# Designing a minibinder against a DUF6265 protein

The target is a DUF6265 domain-containing protein from Bacteroidota.

Target sequence: MKALNSLTPFLLLGFFLTSCIAQDSMELDFLLGTWKMENKDTYEVWKKEANTFKGQAYKMVNGQKQITETLVIEFRGEDVIYSPTVPDQNDGRAIPFKLNKANKDLLSFENKDHDFPKKIQYKKVSDDKIFVSVLGEGNQGFSYYLMRQ

Starting binder: QSEEEKKKLIEYAKQQMKEFLKENNIPIEIVFGNDDGDGAFPSLARLLDDDELKFMLKYFALIKEVSSQ

Computed backbone of the complex, before any changes:
């Protein structure tokens, strides 16, 4: 009957998967915090929970928070997926946008099969200022700045 | 001509929306291109209050109607 002389270290596979995840999350860290449009009570807040970024877009109306979007950024293998959910739209289902990594200075989350938007873009202007673009066909749409609070 | 009149109405509507945002110090830049109705309005509306939305809706609806003729 078989000899037990084969010493294979079965415990090594579990350690290779944990070290790579932390590197990708560092490039998104500039989003963390509370952001506001100038001259409007319109906000976007981001926090990190494990390797997931959770965000909310909201307005302040008569001292009360009105959530307009719930936002998630998650890592799915090599892909980074931005998933906004709008109350009362798409049966409450999120619409996924995949990060285009061609320009390291621009977070361009894209879904060419969506009608509008096809791109949602975040550009770091400074530690306290980001530029957001919401773009459709032919890069038509709108953009605005957010200031860190 | 009908095509020239449609273009003028669309440009008028676009100009009215841009002027409204500027006059009210709303720091949103609208990037218009071709005259398609690609549905940008629902996304923009989530950034606006009710009075701003009512104003913008008139001109988005005009652009969409004229572009579909």
């Amino acid at each position: 009957m078989k000899a037990l002389n084969s010493l294979t270290p079965f415990l090594l596979l579990g350690f290779f998967l944990t070290s790579c995840i932390a590197q990708d999350s560092m490039e998104l860290d500039f989003l963390l915090g509370t952001w506001k449009m100038e001259n409007k009570d319109t906000y976007e807040v981001w926090k990190k929970e494990a390797n997931t970024f959770k965000g909310q877009a909201y307005k302040m109306v008569n001292g009360q928070k009105q959530i307009t979007e719930t936002l998630v950024i998650e890592f799915r293998g090599e892909d980074v997926i931005y998933s906004p959910t709008v109350p009362d739209q798409n049966d409450g289902r999120a619409i996924p946008f995949k990060l285009n990594k061609a320009n390291k200075d621009l977070l361009s989350f894209e879904n060419k099969d969506h009608d509008f938007p096809k791109k949602i873009q975040y550009k770091k202007v400074s530690d306290d200022k980001i530029f957001v673009s919401v773009l459709g066909e032919g890069n038509q749409g709108f953009s605005y700045y957010l200031m860190r609070q | 001509q009908s095509e020239e009149e449609k273009k003028k109405l669309i440009e008028y509507a676009k100009q009215q929306m841009k002027e409204f945002l500027k006059e009210n110090n709303i720091p949103i830049e609208i990037v218009f291109g071709n005259d398609d109705g690609d549905g940008a309005f629902p996304s923009l509306a989530r950034l606006l209050d009710d009075d701003e939305l009512k104003f913008m809706l008139k001109y988005f609806a005009l652009i969409k109607e004229v572009s579909s003729q």

All structures and effects described here are computed predictions, not measurements, and may not reflect real binding.

## The strand, the loops and the third helix

The first mutation is E29S, in the binder's strand, where Glu29 pairs backbone to backbone with target Ser143. Introducing it sharply decreases predicted affinity, and no reliable pose emerges. Serine can make the same backbone bond, so the contacts leave this unexplained.

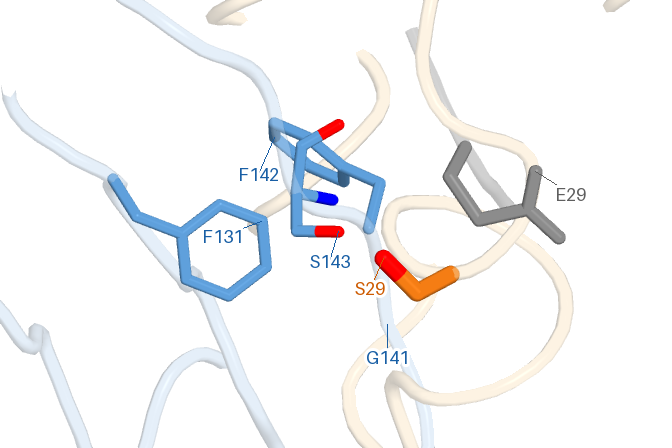
E29S overlaid on the earlier pose near target Phe142 and Ser143, with the old side chain gray, the new one orange and target residues blue. Throughout, dashed lines are the polar contacts of just the one model drawn; the text follows the consensus of the predictions, so the two can differ.

V66I changes a valine in the binder's third helix that has no steady target contact. This variant is predicted to bind far less tightly than the running best, still the starting design. Its placement is uncertain, and no direct contact accounts for that.

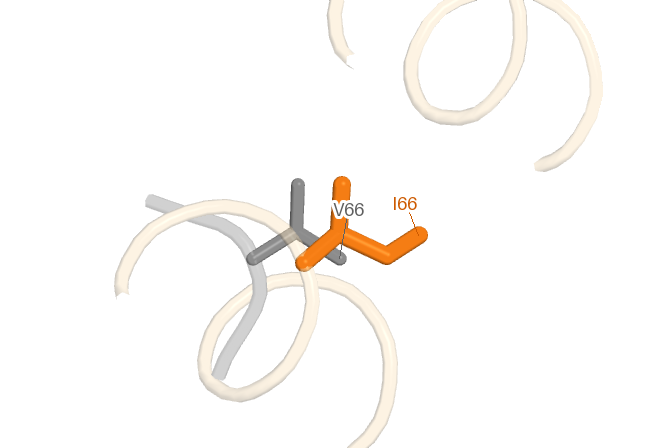
V66I overlaid on the earlier pose, with no target residue close enough to draw.

G33E replaces a loop glycine whose backbone hydrogen-bonds to target Gln140. For this variant, binding probably deteriorates. Glu33 keeps the bond and packs against Gln140, and binder Ala45 gains a backbone bond to target Lys59. Perhaps losing glycine's flexibility costs more than these contacts return.

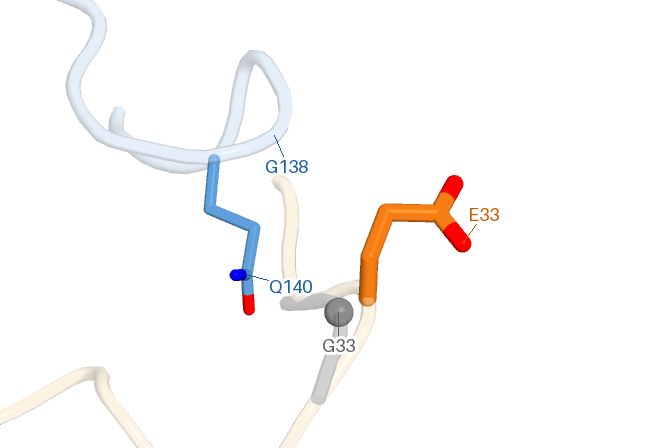
G33E beside target Gly138 and Gln140.

D49Q alters a loop aspartate that only grazes target Lys40. In this binder, it is predicted to impair binding severely, leaving no dependable pose. The negative charge may matter near the lysine, or aspartate may help shape the loop.

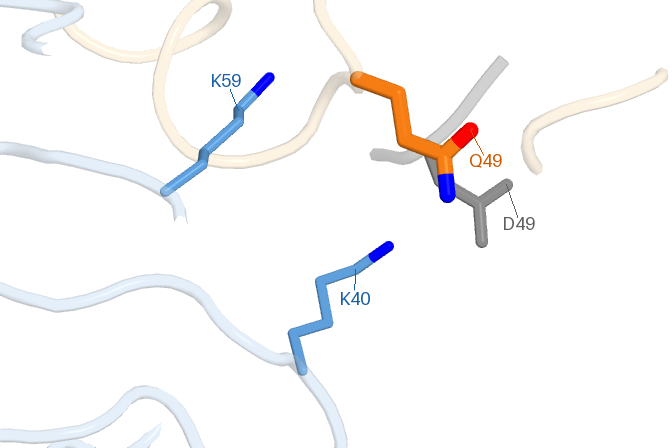
D49Q with target Lys40 and Lys59.

L57K changes a third-helix leucine with no lasting target contact. As a result, predicted affinity increases, and this becomes the running best. Lys57 makes no steady contact either, so any benefit is presumably indirect, through the binder's fold or charge.

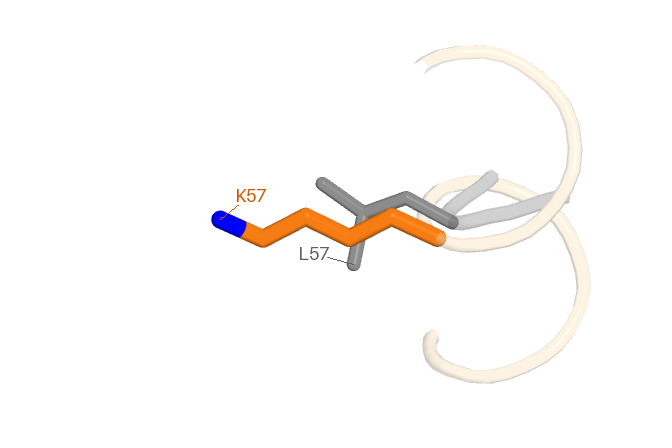
L57K, with no target residue within drawing range.

E29D, V31I and E52H come together. Binder Glu29 and Val31 pair with the backbones of target Ser143 and Gly141, while Glu52 forms a salt bridge with target Lys40. Introducing the three greatly decreases predicted affinity, and the pose becomes unreliable. Aspartate is a poor strand former and histidine gives up the negative charge, but their effects cannot be separated.

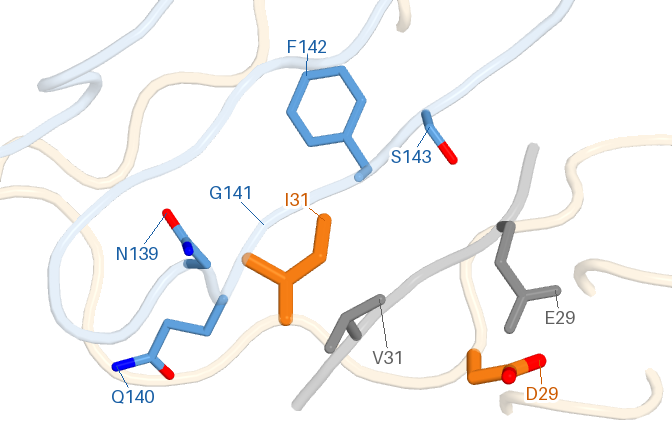
V31I and E29D overlaid on the earlier pose along target Asn139 to Ser143.

## The second helix

R46L replaces an arginine that packs against target Thr68 and Val86 and forms a salt bridge with Glu69. The variant is predicted to bind about as tightly as the running best and is not kept. Leucine lies against all three residues, suggesting that nonpolar packing can stand in for the charge pair.

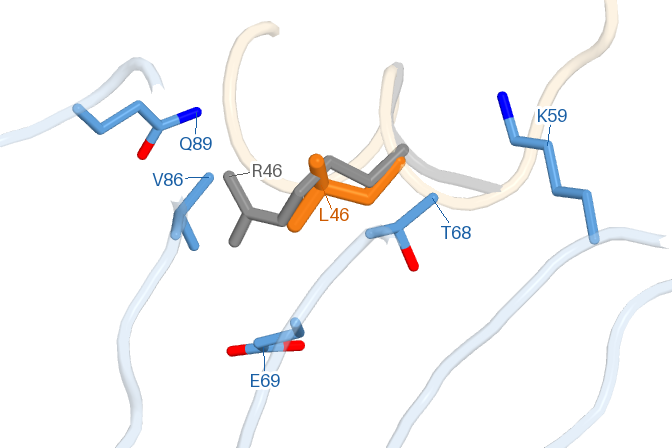
R46L among target Thr68, Glu69 and Val86.

A40Q, P42Q and S43A arrive as a group. Binder Ala40 rests on target Phe116, Ser43 rests on Phe116 and Phe142, and Pro42 has no steady partner. Binding probably improves, and all three are carried forward.

Gln40 stays on Phe116 and reaches target Gly141, hydrogen-bonding to its backbone. Ala43 keeps both aromatic contacts, and Gln42 just brushes target Gln89. The added bond, a less polar surface against the rings and a helix relieved of proline could each contribute, but none is tested alone.

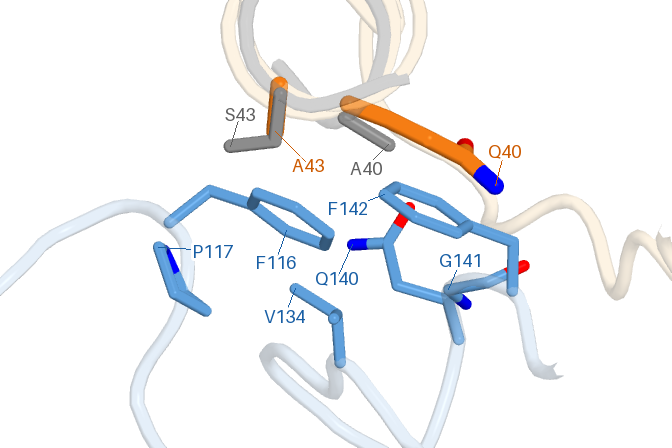
A40Q and S43A near target Phe116, Gly141 and Phe142.

Q40Y replaces that new glutamine, with its contacts to target Phe116 and Gly141. In this binder, the mutation is predicted to impair binding. Tyrosine keeps those contacts, including the hydrogen bond, and adds packing on Phe142, but binder Val31 loses touch with target Gln140. The ring may be too bulky to sit comfortably beside the paired strands.

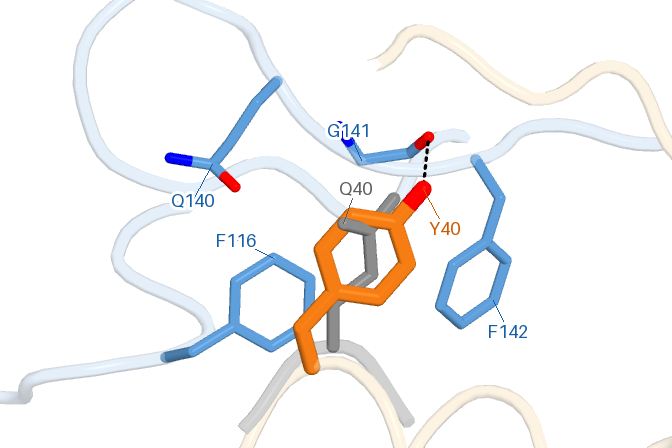
Q40Y with target Phe116, Gln140, Gly141 and Phe142.

R46L is tried again on the altered helix, where Arg46 lies against target Thr68, Glu69 and Val86 and still makes its salt bridge. As a result, predicted affinity increases, giving a new running best. Leucine keeps the packing, while binder Val31 gains contact with target Asn139, and Gln40 packs against and hydrogen-bonds to target Gln140. Since the same mutation was neutral earlier, its benefit seems to depend on the remodelled helix.

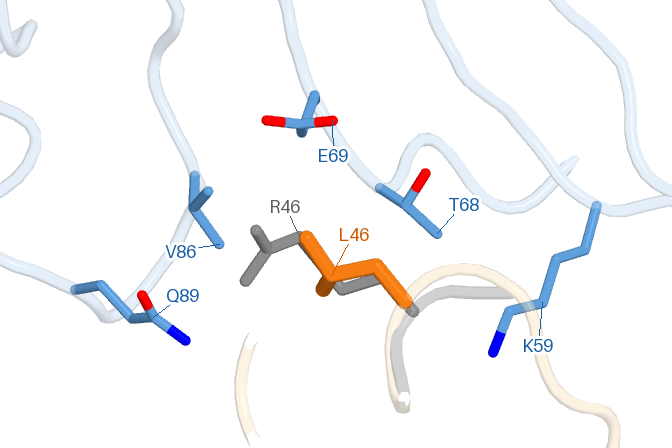
R46L with target Lys59, Thr68, Glu69 and Val86.

## The strand and its flanking loops

The next variant combines E29S, V31I and N34K. Binder Glu29 and Val31 make the backbone pairing, Val31 also packs on target Asn139 and Gln140, and Asn34 has no steady contact. Introducing these mutations decreases predicted affinity.

The pairing survives, even with Ser29, but Ile31 misses Asn139 and Lys34 only skims Gln140. Binder Gln40 loses its hold on Gln140, and Asp35 now bonds to it through the backbone instead. A looser fit around Gln140 may be the cost.

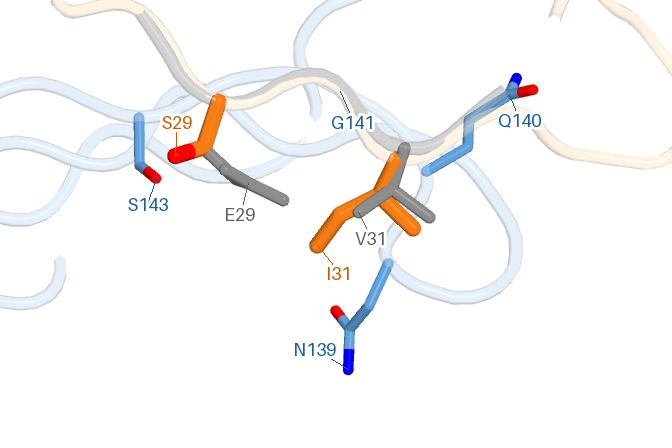
V31I and E29S along target Asn139, Gln140, Gly141 and Ser143.

P27N now accompanies E29S and N34K. Binder Pro27 packs against target Met37, Glu38 and Lys40, Glu29 pairs with Ser143, and Asn34 has no regular partner. This variant is predicted to bind less tightly than the running best.

Asn27 trades the packing for a hydrogen bond to Glu38, Ser29 stays paired, and Lys34 finds no partner. Binder Gly33 gains a backbone bond to target Gln140, but Asp35 and Gln40 lose their bonds to it, and Val31 leaves Asn139. Losing proline's packing could matter, though the other two mutations also appear in the preceding variant.

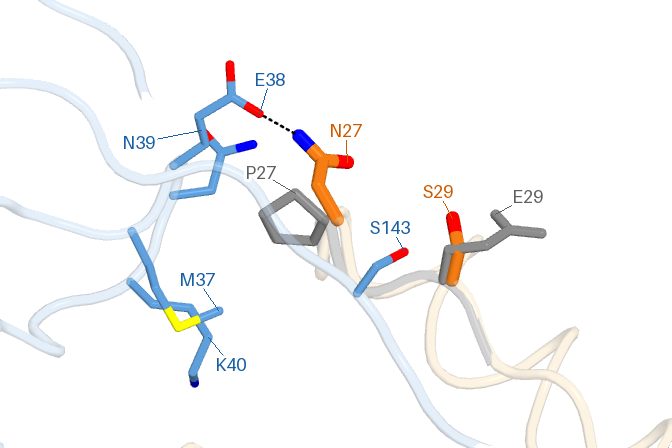
P27N and E29S near target Met37, Glu38, Lys40 and Ser143.

## The first and third helices

F20Y adds a hydroxyl to a first-helix phenylalanine with no steady target contact. Binding probably persists about unchanged, and the mutation is not kept. Tyr20 also stays clear of the target. Binder Asn25, Pro27 and Gln40 each lose a contact, apparently at little cost.

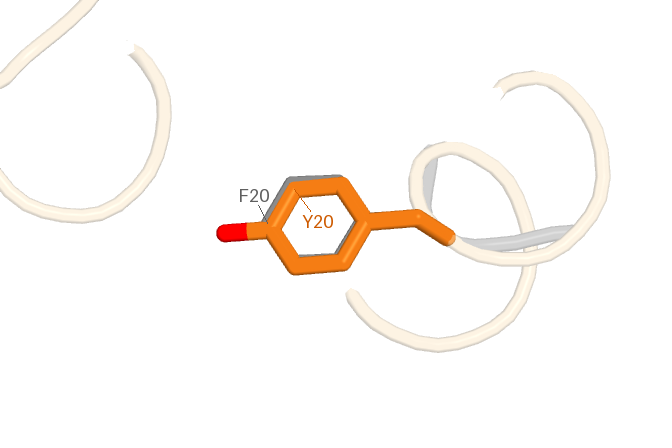
F20Y, with no target residue near enough to show.

V66I returns, with Val66 still making no lasting target contact. In the current binder, it has essentially no predicted effect on binding and is left out. Ile66 makes no steady contact either, so its earlier penalty seems specific to the starting design.

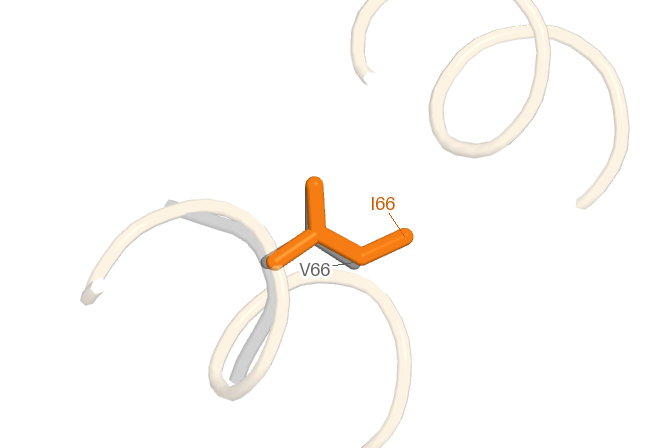
V66I, with no target residue in drawing range.

K64I replaces another third-helix residue without a steady partner on the target. As a result, predicted affinity decreases. Ile64 gains no contact, while binder Val31, Asp35 and Gln40 lose contacts with target Asn139 and Gln140. The effect is presumably indirect, and its route is unclear.

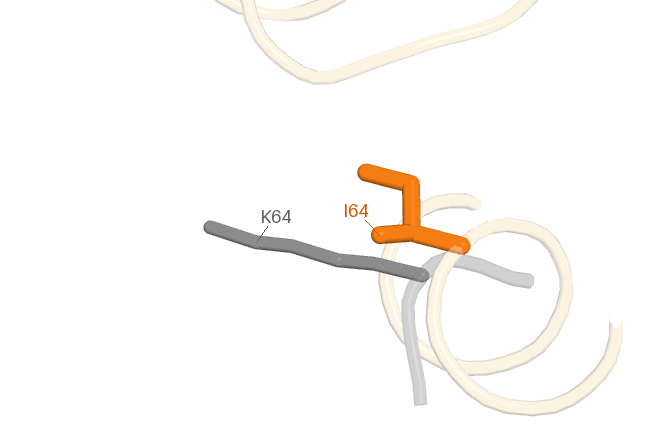
K64I, with no target residue close enough to appear.

E52N changes the glutamate that forms a salt bridge with target Lys40. Introducing it decreases predicted affinity. The shorter, neutral asparagine hardly reaches the lysine, and binder Pro27 and Leu47 also lose their contacts with it. Binder Asp49 takes over the salt bridge, but seems an incomplete substitute.

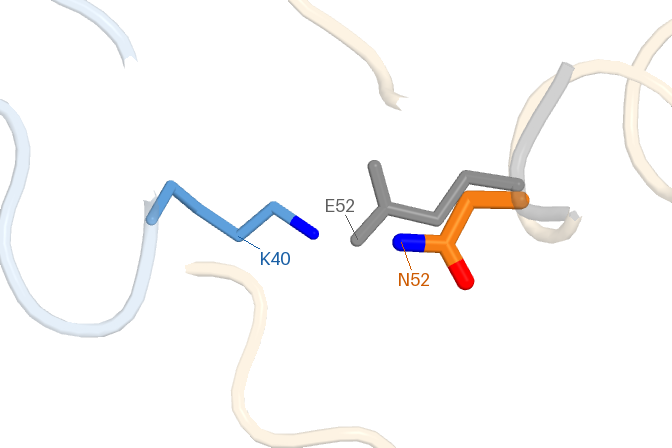
E52N beside target Lys40.

## In and around the second helix

V31T, F41Y and L46R are made together. Binder Val31 pairs with target Gly141 and packs on Asn139 and Gln140, Phe41 has no steady contact, and Leu46 covers target Thr68, Glu69 and Val86. The variant is predicted to bind less tightly than the running best.

Arg46 restores the Glu69 salt bridge, and Tyr41 gains no partner. Thr31 stays paired but loses Asn139, while binder Asp35 and Gln40 let go of Gln140. This fits the preference for leucine in this helix, although any of the three mutations could contribute.

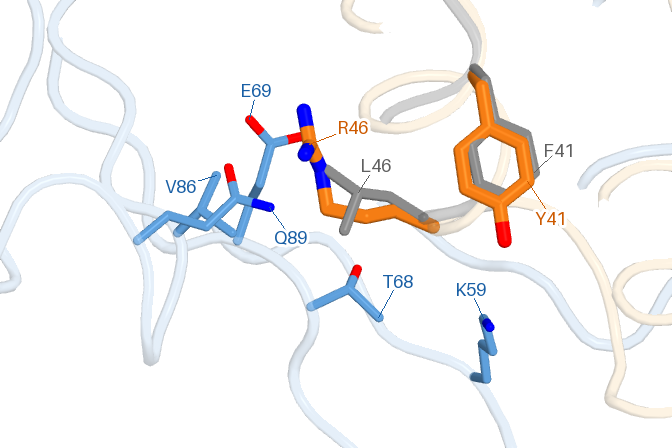
L46R and F41Y with target Thr68, Glu69 and Val86.

G39N puts a side chain on a second-helix glycine that lightly touches target Phe116. Binding probably deteriorates sharply. Asn39 packs on Phe116 and binder Gly33 gains a backbone bond to target Gln140, but Gln40 loses Gln140 and Val31 loses Asn139. The added bulk may keep the helix from seating closely.

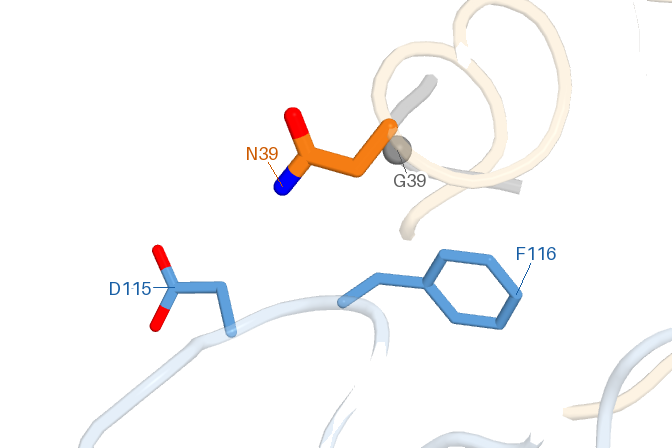
G39N next to target Asp115 and Phe116.

L48E changes a loop leucine whose backbone hydrogen-bonds to target Lys59. In this binder, it is predicted to impair binding severely. Glu48 forms a salt bridge with Lys59, but the pose shifts. Binder Val31 moves from target Asn139 and Gln140 onto Leu135, Gly141 and Phe142, and Gln40 leaves Phe116. The new charge pair seems to come at the expense of the wider fit.

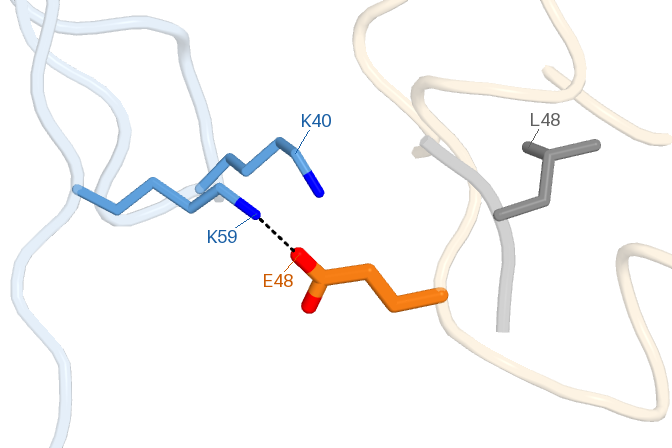
L48E near target Lys40 and Lys59, with the old binder overlaid on the new pose.

## What this target wants

The best design overall carries A40Q, P42Q, S43A, R46L and L57K. It is predicted to bind far better than the start, with a confidently modelled interface.

Final binder: QSEEEKKKLIEYAKQQMKEFLKENNIPIEIVFGNDDGDGQFQALALLLDDDELKFMKKYFALIKEVSSQ

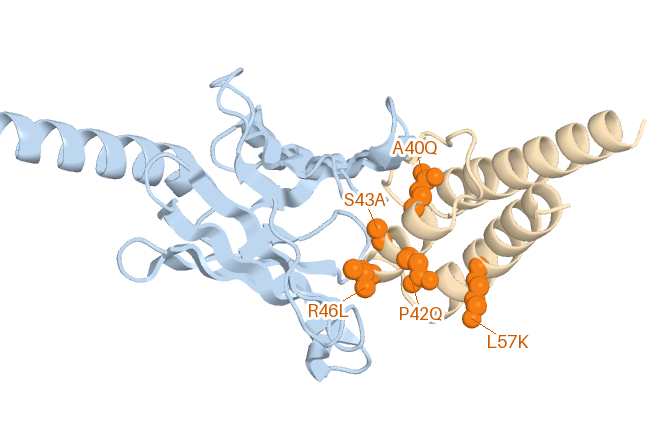
The final complex, with the target pale blue, the binder pale orange and side chains that differ from the start as orange spheres.

The predictions favor a binder strand that pairs with target Gly141 and Ser143, using glutamate at 29 and valine at 31, although Val31 was only changed alongside other residues. Just before the strand, binder Pro27 and Ile28 supply nonpolar packing on target Met37.

On the second helix, they favor glycine at 39 and a slender polar glutamine at 40, which bonds to target Gln140 and Gly141. Binder Ala43, Leu44 and Leu47 provide a nonpolar face for the patch formed by target Phe116, Phe142 and Tyr144. With that helix in place, leucine at 46 suits target Thr68, Glu69 and Val86 better than arginine does.

Beyond the helix, the predictions favor Leu48, with its backbone bond to target Lys59, and the acidic Asp49 and Glu52 near target Lys40. Away from the interface, they prefer lysine at binder positions 57 and 64.

They disfavor replacing Gly33 or Gly39 with larger residues, putting tyrosine at 40 or glutamate at 48, and neutralizing the acids near Lys40. An added contact or salt bridge is not enough by itself, especially when the fit around target Asn139 and Gln140 loosens.